# Fitting a nanobody to a charged face of a DUF1491 protein

How can a binder grip a surface where greasy patches lie among charges of both signs? Covering nonpolar atoms is favorable, but burying a charge without a partner is costly. A DUF1491 family protein from Alphaproteobacteria posed this problem for a 124-residue nanobody.

Target sequence: MGLTTSFWLDALKWRAESAFAALYVIRRGDETAGAVLVKVVKPSGECVLYVPQRDETGERLWVVWKTAADEAEIDAYCERRAEDDPDLWIIAIEDREGRHFLEEPVEEV

Starting nanobody: QVQLVESGGGLVQPGGSLRLSCAASGFTDDILVMAWFRQAPGKEREGVSWLIVKIGRTTYVDSVKDRFTISRHNANNTVYLQMNMLKPEDTAIYYCAASIGPDTGYRVSGYDYWGQGTQVTVSS

Modelled complex:
Amino acid sequence: MGLTTSFWLDALKWRAESAFAALYVIRRGDETAGAVLVKVVKPSGECVLYVPQRDETGERLWVVWKTAADEAEIDAYCERRAEDDPDLWIIAIEDREGRHFLEEPVEEV
Amino acid sequence: QVQLVESGGGLVQPGGSLRLSCAASGFTDDILVMAWFRQAPGKEREGVSWLIVKIGRTTYVDSVKDRFTISRHNANNTVYLQMNMLKPEDTAIYYCAASIGPDTGYRVSGYDYWGQGTQVTVSS
């Protein structure tokens, strides 16, 4: 097992804050092994949701799941997933350039 | 009600081909991953192939790489497994599985929805 979820989130927060972005926790999940949904919000309100999945070796990759002009659509999705998984974390990054600061691969259509 | 229905199994000689189908219905949330698993007599259920639906990424275990192809038809929410150059060791019950949750991959525990399975027998 790699880093605990809480430690991994602390590292993500450090990276974001070092670049003058903000990271905040919308919903806390399991500190050891909870999956994390990452929402990135621009000042315009434009929003992207990153959802973790696994590759053939078991390593995490991130899927660009939704892009929306309105956070509400993304928040509704996240709330439904949290109802199904009590261990799930939901976090937001606010960044002027819409950067996610994830270090694992990010894939989209 | 959520339903996964496999079809296409059967008896085939070594070197032959079969195409399995899995029709998914009744899902109210987006399916994130569709997968094929198999269970040979006396063995544990193991992953064979999976597809991350949103991005179309396909993944295969080494023993079937270059022989099996997973694919999906968006219009009818059906996933296929084309199995070529079949060997006796491919004999197993093949299961379709689906996940609506993140972070699933190759592990059985990551899938909450399963079909009943379809038998594939490769015998001379």

Numbering runs sequentially along each chain and follows no antibody scheme. On the target, strands presented L37, L61 and V63 along with Q53 and R54, loops supplied E56, W65 and E107, and a helix carried Y77, R80 and R81.

All structures and binding changes were computed, and none was checked by measurement. Each variant edited the nanobody and was compared with the reference, the best design so far, which was initially the starting sequence.

## 1. T104->H

T104->H in CDR3 was a predicted regression from the reference. Histidine kept threonine's hydrogen bond to target Q53 and added packing there, but binder W50 and I55 lost contacts with target E56 and E108. The larger ring may have disturbed the fit elsewhere.

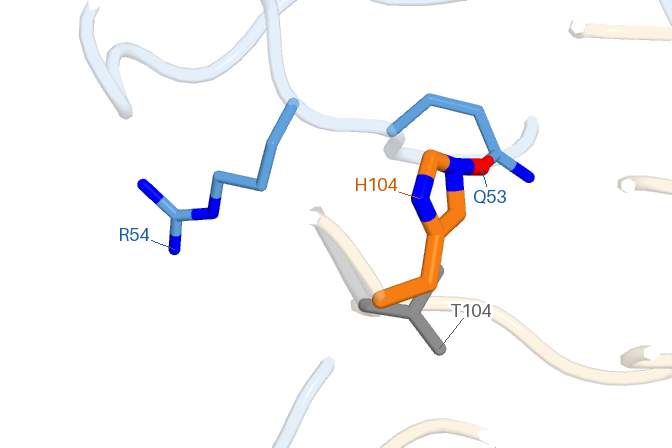
T104->H beside target Q53 and R54, with the old side chain gray, the new one orange and target residues blue. The close-ups each come from a single predicted structure, whose polar contacts are dashed; only those that persist from model to model count as bonds in the text.

## 2. I55->E

I55->E in CDR2 rendered the binder far less potent in the prediction. Isoleucine had lain against target V63, E107 and E108, whereas glutamate only grazed target L61 and E107, and the pose shifted. A carboxylate probably suited neither the nonpolar patch nor its acidic rim.

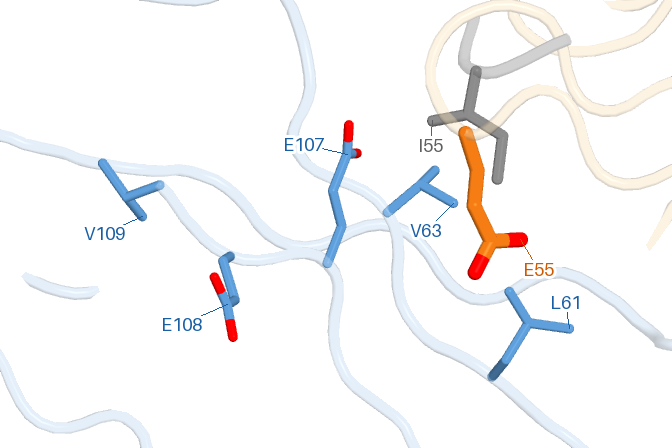
I55->E with target L61, V63, E107, E108 and V109.

## 3. V33->T

Once V33->T was made in CDR1, the modelled interaction stayed about the same. Valine had only brushed target Q53, and the similarly shaped threonine hydrogen-bonded to it. The bond perhaps just repaid the cost of taking a hydroxyl out of water. The reference stood.

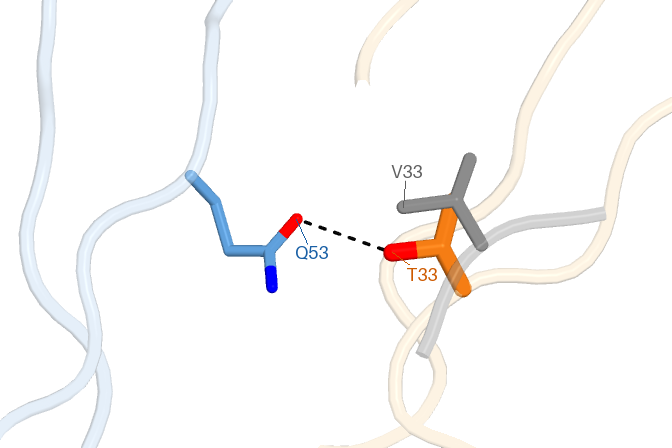
V33->T next to target Q53.

## 4. D29->N

Introducing D29->N into CDR1 impaired predicted binding. Aspartate had formed salt bridges with target R80 and R81, while asparagine held no lasting contact, and binder D30 left target W65. Since the two side chains are nearly the same shape, the charge was probably what mattered.

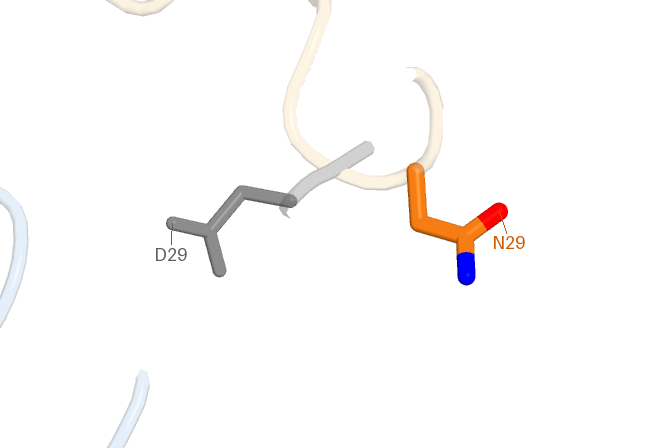
D29->N with the old binder laid onto the new pose and no target residue near enough to draw.

## 5. I55->K

According to the model, I55->K likely diminished binding greatly. Of isoleucine's target partners, lysine kept only E107, through packing. The pose shifted, and binder K54 lost its hold on target V63 and W65. With both charges faring badly here, nonpolar contact with target V63 seemed more valuable than matching the nearby acids.

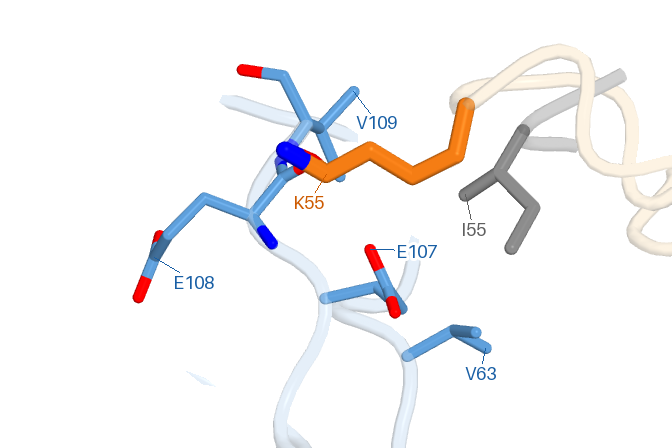
I55->K with target V63, E107, E108 and V109.

## 6. D103->I

D103->I in CDR3 was a large computed step back. Aspartate had made a salt bridge with target R54 and a backbone-to-backbone hydrogen bond with target P52. The variant could not be placed reliably, so its contacts were unknown, but losing the charge pair plausibly removed an anchor.

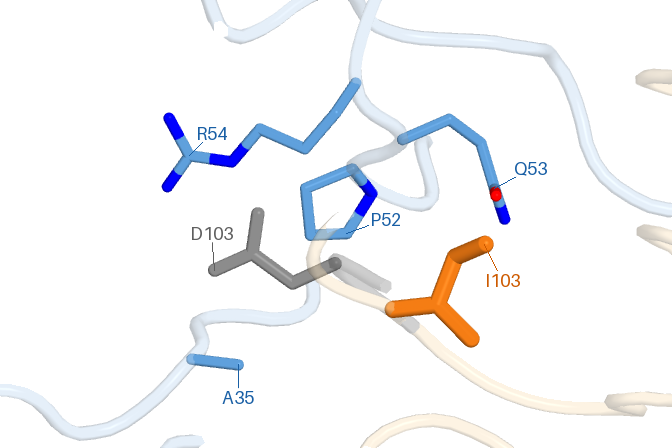
D103->I with target A35, P52, Q53 and R54.

## 7. K54->W

K54->W in CDR2 left the binder much weaker in the model. Lysine had rested against target V63 and W65 and hydrogen-bonded to the latter's backbone. No trustworthy pose emerged with tryptophan, whose rigid rings presumably could not replace a slender chain with a polar tip.

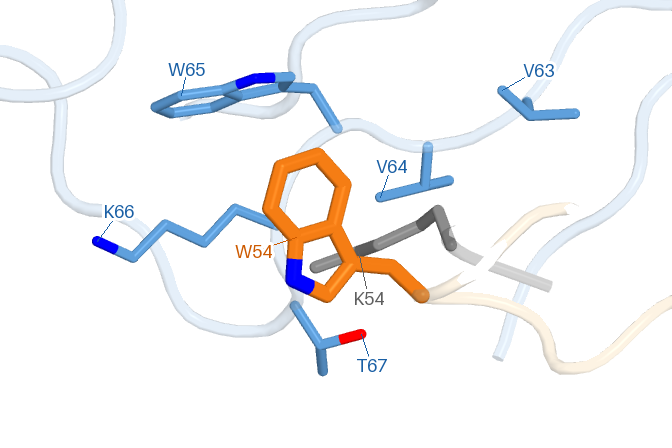
K54->W with target V63, V64, W65, K66 and T67.

## 8. D30->N

With D30->N in CDR1, the predicted interaction was strengthened. Aspartate had leaned on target W65, while asparagine merely skimmed target K66. Binder K54 traded its contacts with target W65 for a hydrogen bond to target T67, and binder I100 and G101 gained backbone hydrogen bonds to target Y77 and Q53. Removing an unpaired charge may have let the loops settle differently. This variant became the reference.

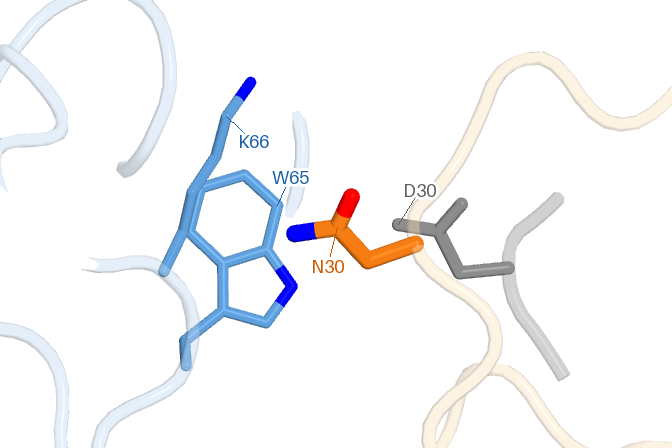
D30->N near target W65 and K66.

## 9. I31->F

When introduced into CDR1, I31->F severely impaired modelled binding. Neither side chain touched the target consistently, so direct contacts did not explain the result. Despite some new packing elsewhere, binder D29 lost target R80, and binder K54 and I55 lost target V63, suggesting that the ring reshaped the loop.

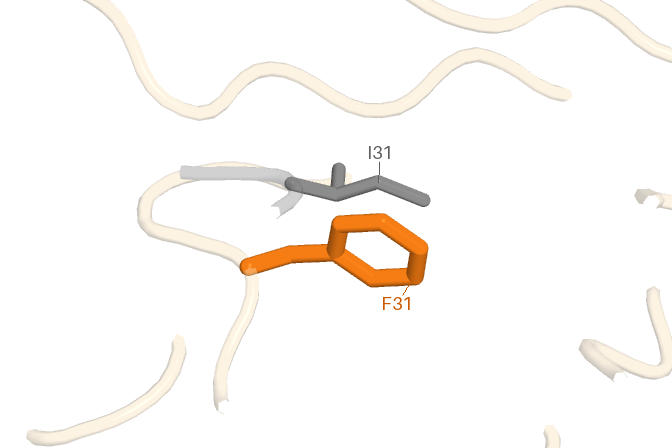
I31->F, with no target residue close enough to show.

## 10. L32->G

By the model's account, L32->G in CDR1 likely had little effect on binding. Leucine had packed against target W65, while glycine made only glancing contact with target Q53. Because the pose was different, the tie did not show that leucine was dispensable in the original arrangement. Leucine was retained.

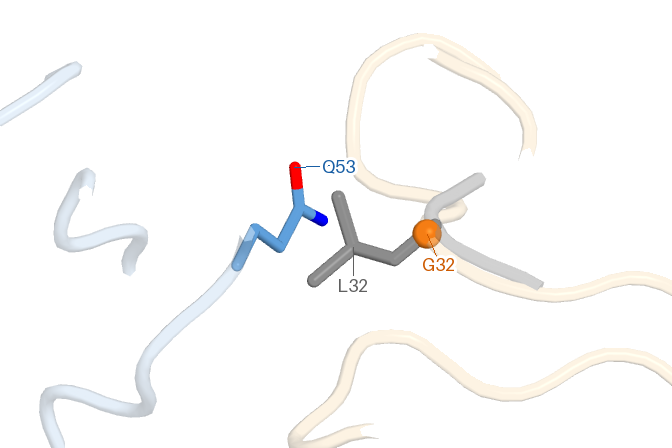
L32->G near target Q53, with the old binder laid onto the new pose.

## 11. I52->F

I52->F in CDR2 marked a steep predicted regression. Isoleucine had nestled against target Q53 and L61, and the phenylalanine variant yielded no dependable pose. Both residues are hydrophobic, so size or shape was the likely obstacle.

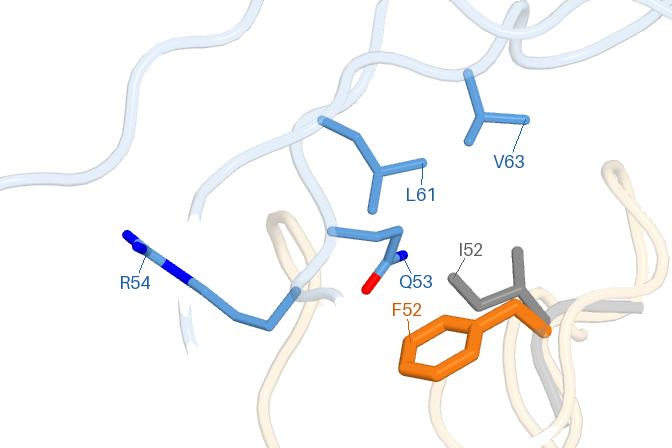
I52->F, laid onto the earlier design's pose, with target Q53, R54, L61 and V63.

## 12. T104->S

T104->S made the binder more potent in the prediction. Threonine's hydrogen bond to target Q53 gave way to a backbone hydrogen bond with the same residue, and binder P102 replaced I100 against target R81. Together with the histidine result, this suggested that a small side chain fitted best. Serine joined N30 in the reference.

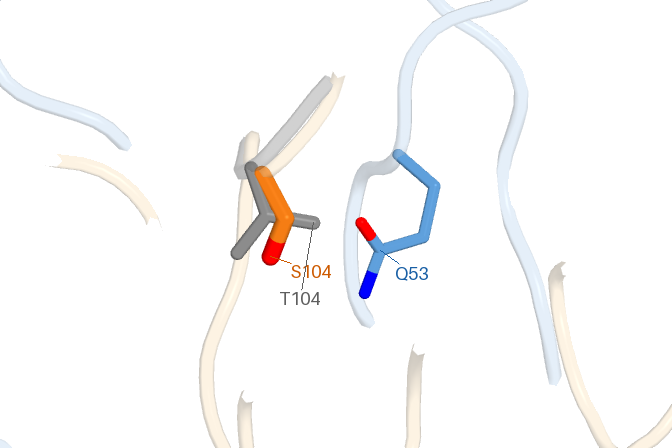
T104->S beside target Q53.

## 13. G101->E

Once G101->E was made in CDR3, the computed interaction was badly undermined. Glycine's backbone hydrogen bond to target Q53 vanished, as did that of binder I100 to target Y77. Glutamate barely reached target Q53 and R81 and formed no salt bridge. The loop may have lacked room for a side chain.

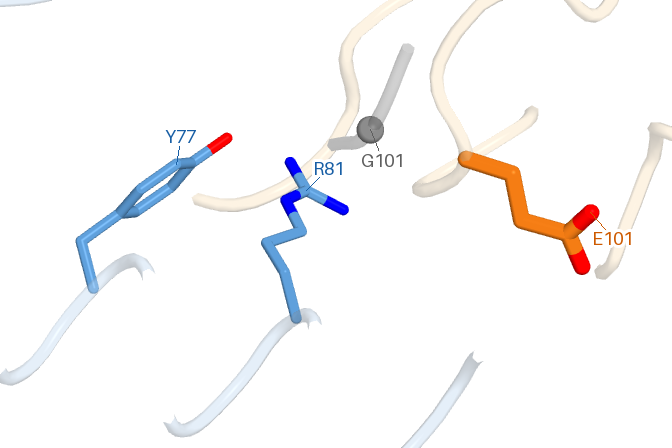
G101->E with target Y77 and R81.

## 14. L32->F

In this binder, L32->F sharply reduced predicted binding. Phenylalanine lay against target Q53 instead of leucine's partner, target W65. Binder I52 lost target L61, and binder K54 lost target V63 and T67. As glycine had been tolerated, extra bulk seemed the likely problem.

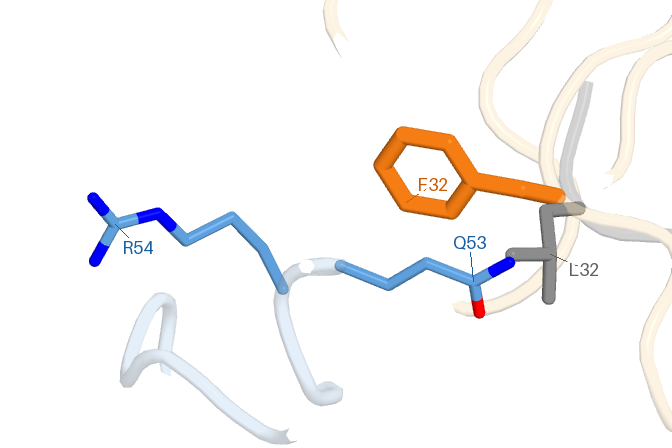
L32->F near target Q53 and R54, with the old binder laid onto the new pose.

## 15. G101->A

The model indicated that G101->A likely weakened binding a great deal. Alanine scarcely touched target Q53 and R81, and the backbone hydrogen bonds of binder positions 101, 103 and 104 to target Q53 all disappeared. A lone methyl was harmful, as glutamate had been, pointing to tight space or a backbone conformation that favors glycine.

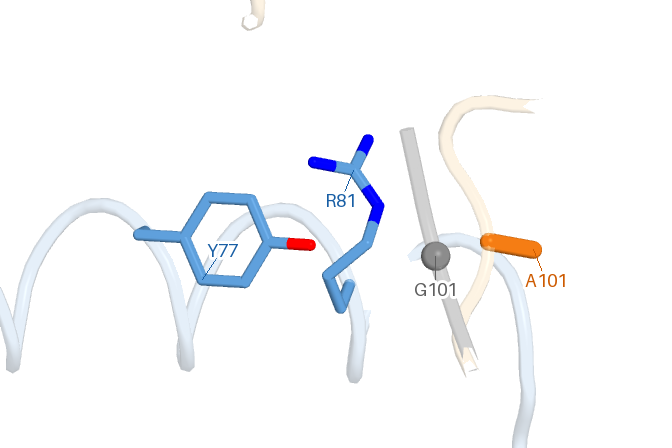
G101->A with target Y77 and R81.

## 16. T59->Y

T59->Y in CDR2 was a predicted improvement on the reference. Threonine had touched only target E56, whereas tyrosine spanned target D55 and E56. Binder V33, I52 and K54 gained packing on target Q53, V63 and K66, respectively. The broader contact apparently outweighed losses that included binder R57's salt bridge to target E56. Tyrosine was carried forward.

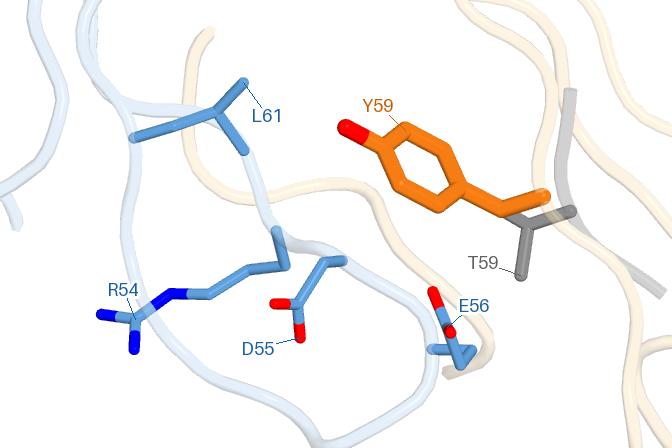
T59->Y with target R54, D55, E56 and L61.

## 17. V33->A

V33->A rendered the binder less potent in the model. Valine had by now been packing against target Q53, which alanine hardly reached, and binder I52 and K54 both lost target V63. Given the earlier tolerance of threonine, a branched side chain of valine's size probably helped support the interface.

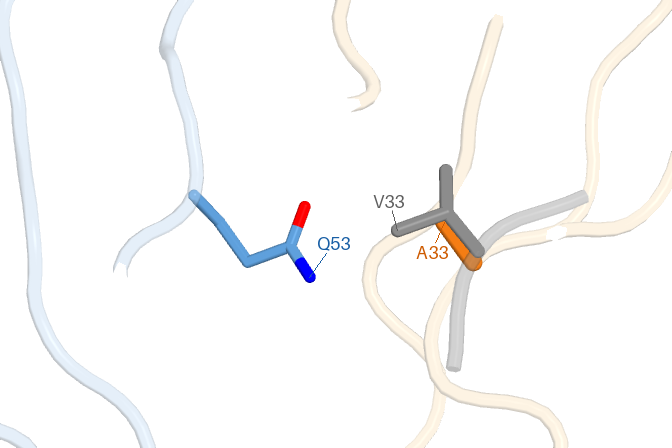
V33->A next to target Q53.

## The resulting design

The best design combined D30->N/T59->Y/T104->S. It was predicted to bind far better than the start, with a confidently modelled interface.

Final nanobody: QVQLVESGGGLVQPGGSLRLSCAASGFTDNILVMAWFRQAPGKEREGVSWLIVKIGRTYYVDSVKDRFTISRHNANNTVYLQMNMLKPEDTAIYYCAASIGPDSGYRVSGYDYWGQGTQVTVSS

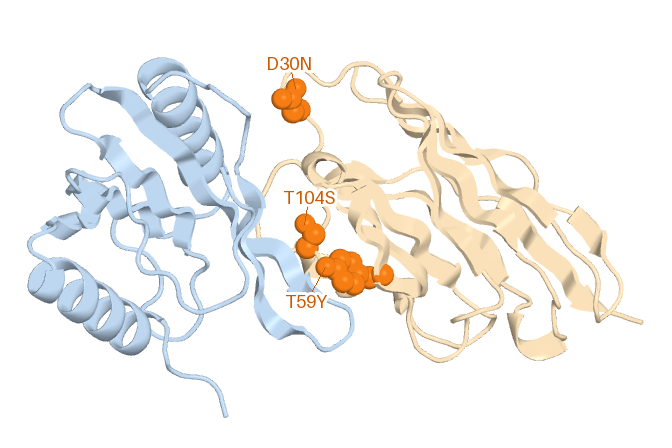
The whole final complex, with the target pale blue, the binder pale orange and side chains that differ from the start as orange spheres.

## What this target wants

The predictions favored two acidic anchors on the binder: D29 against target R80 and R81, and D103 against target R54. In CDR3, they favored glycine at 101 and a small serine at 104, both making backbone hydrogen bonds to target Q53, while binder P102 covered target A35, L37 and P52.

In CDR2, the preferred arrangement put isoleucines at 52 and 55 on the patch around target V63, a flexible lysine at 54 that also paired with target E107, and a tyrosine at 59 across target D55 and E56. In CDR1, neutral asparagine was preferred at 30, and a valine-sized side chain at 33.

The predictions argued against removing either acidic anchor, placing a charge at binder position 55, giving 101 a side chain or shrinking 33. They also disfavored larger rings at 31, 32, 52, 54 and 104. Among the positions tried, added bulk paid off only at 59.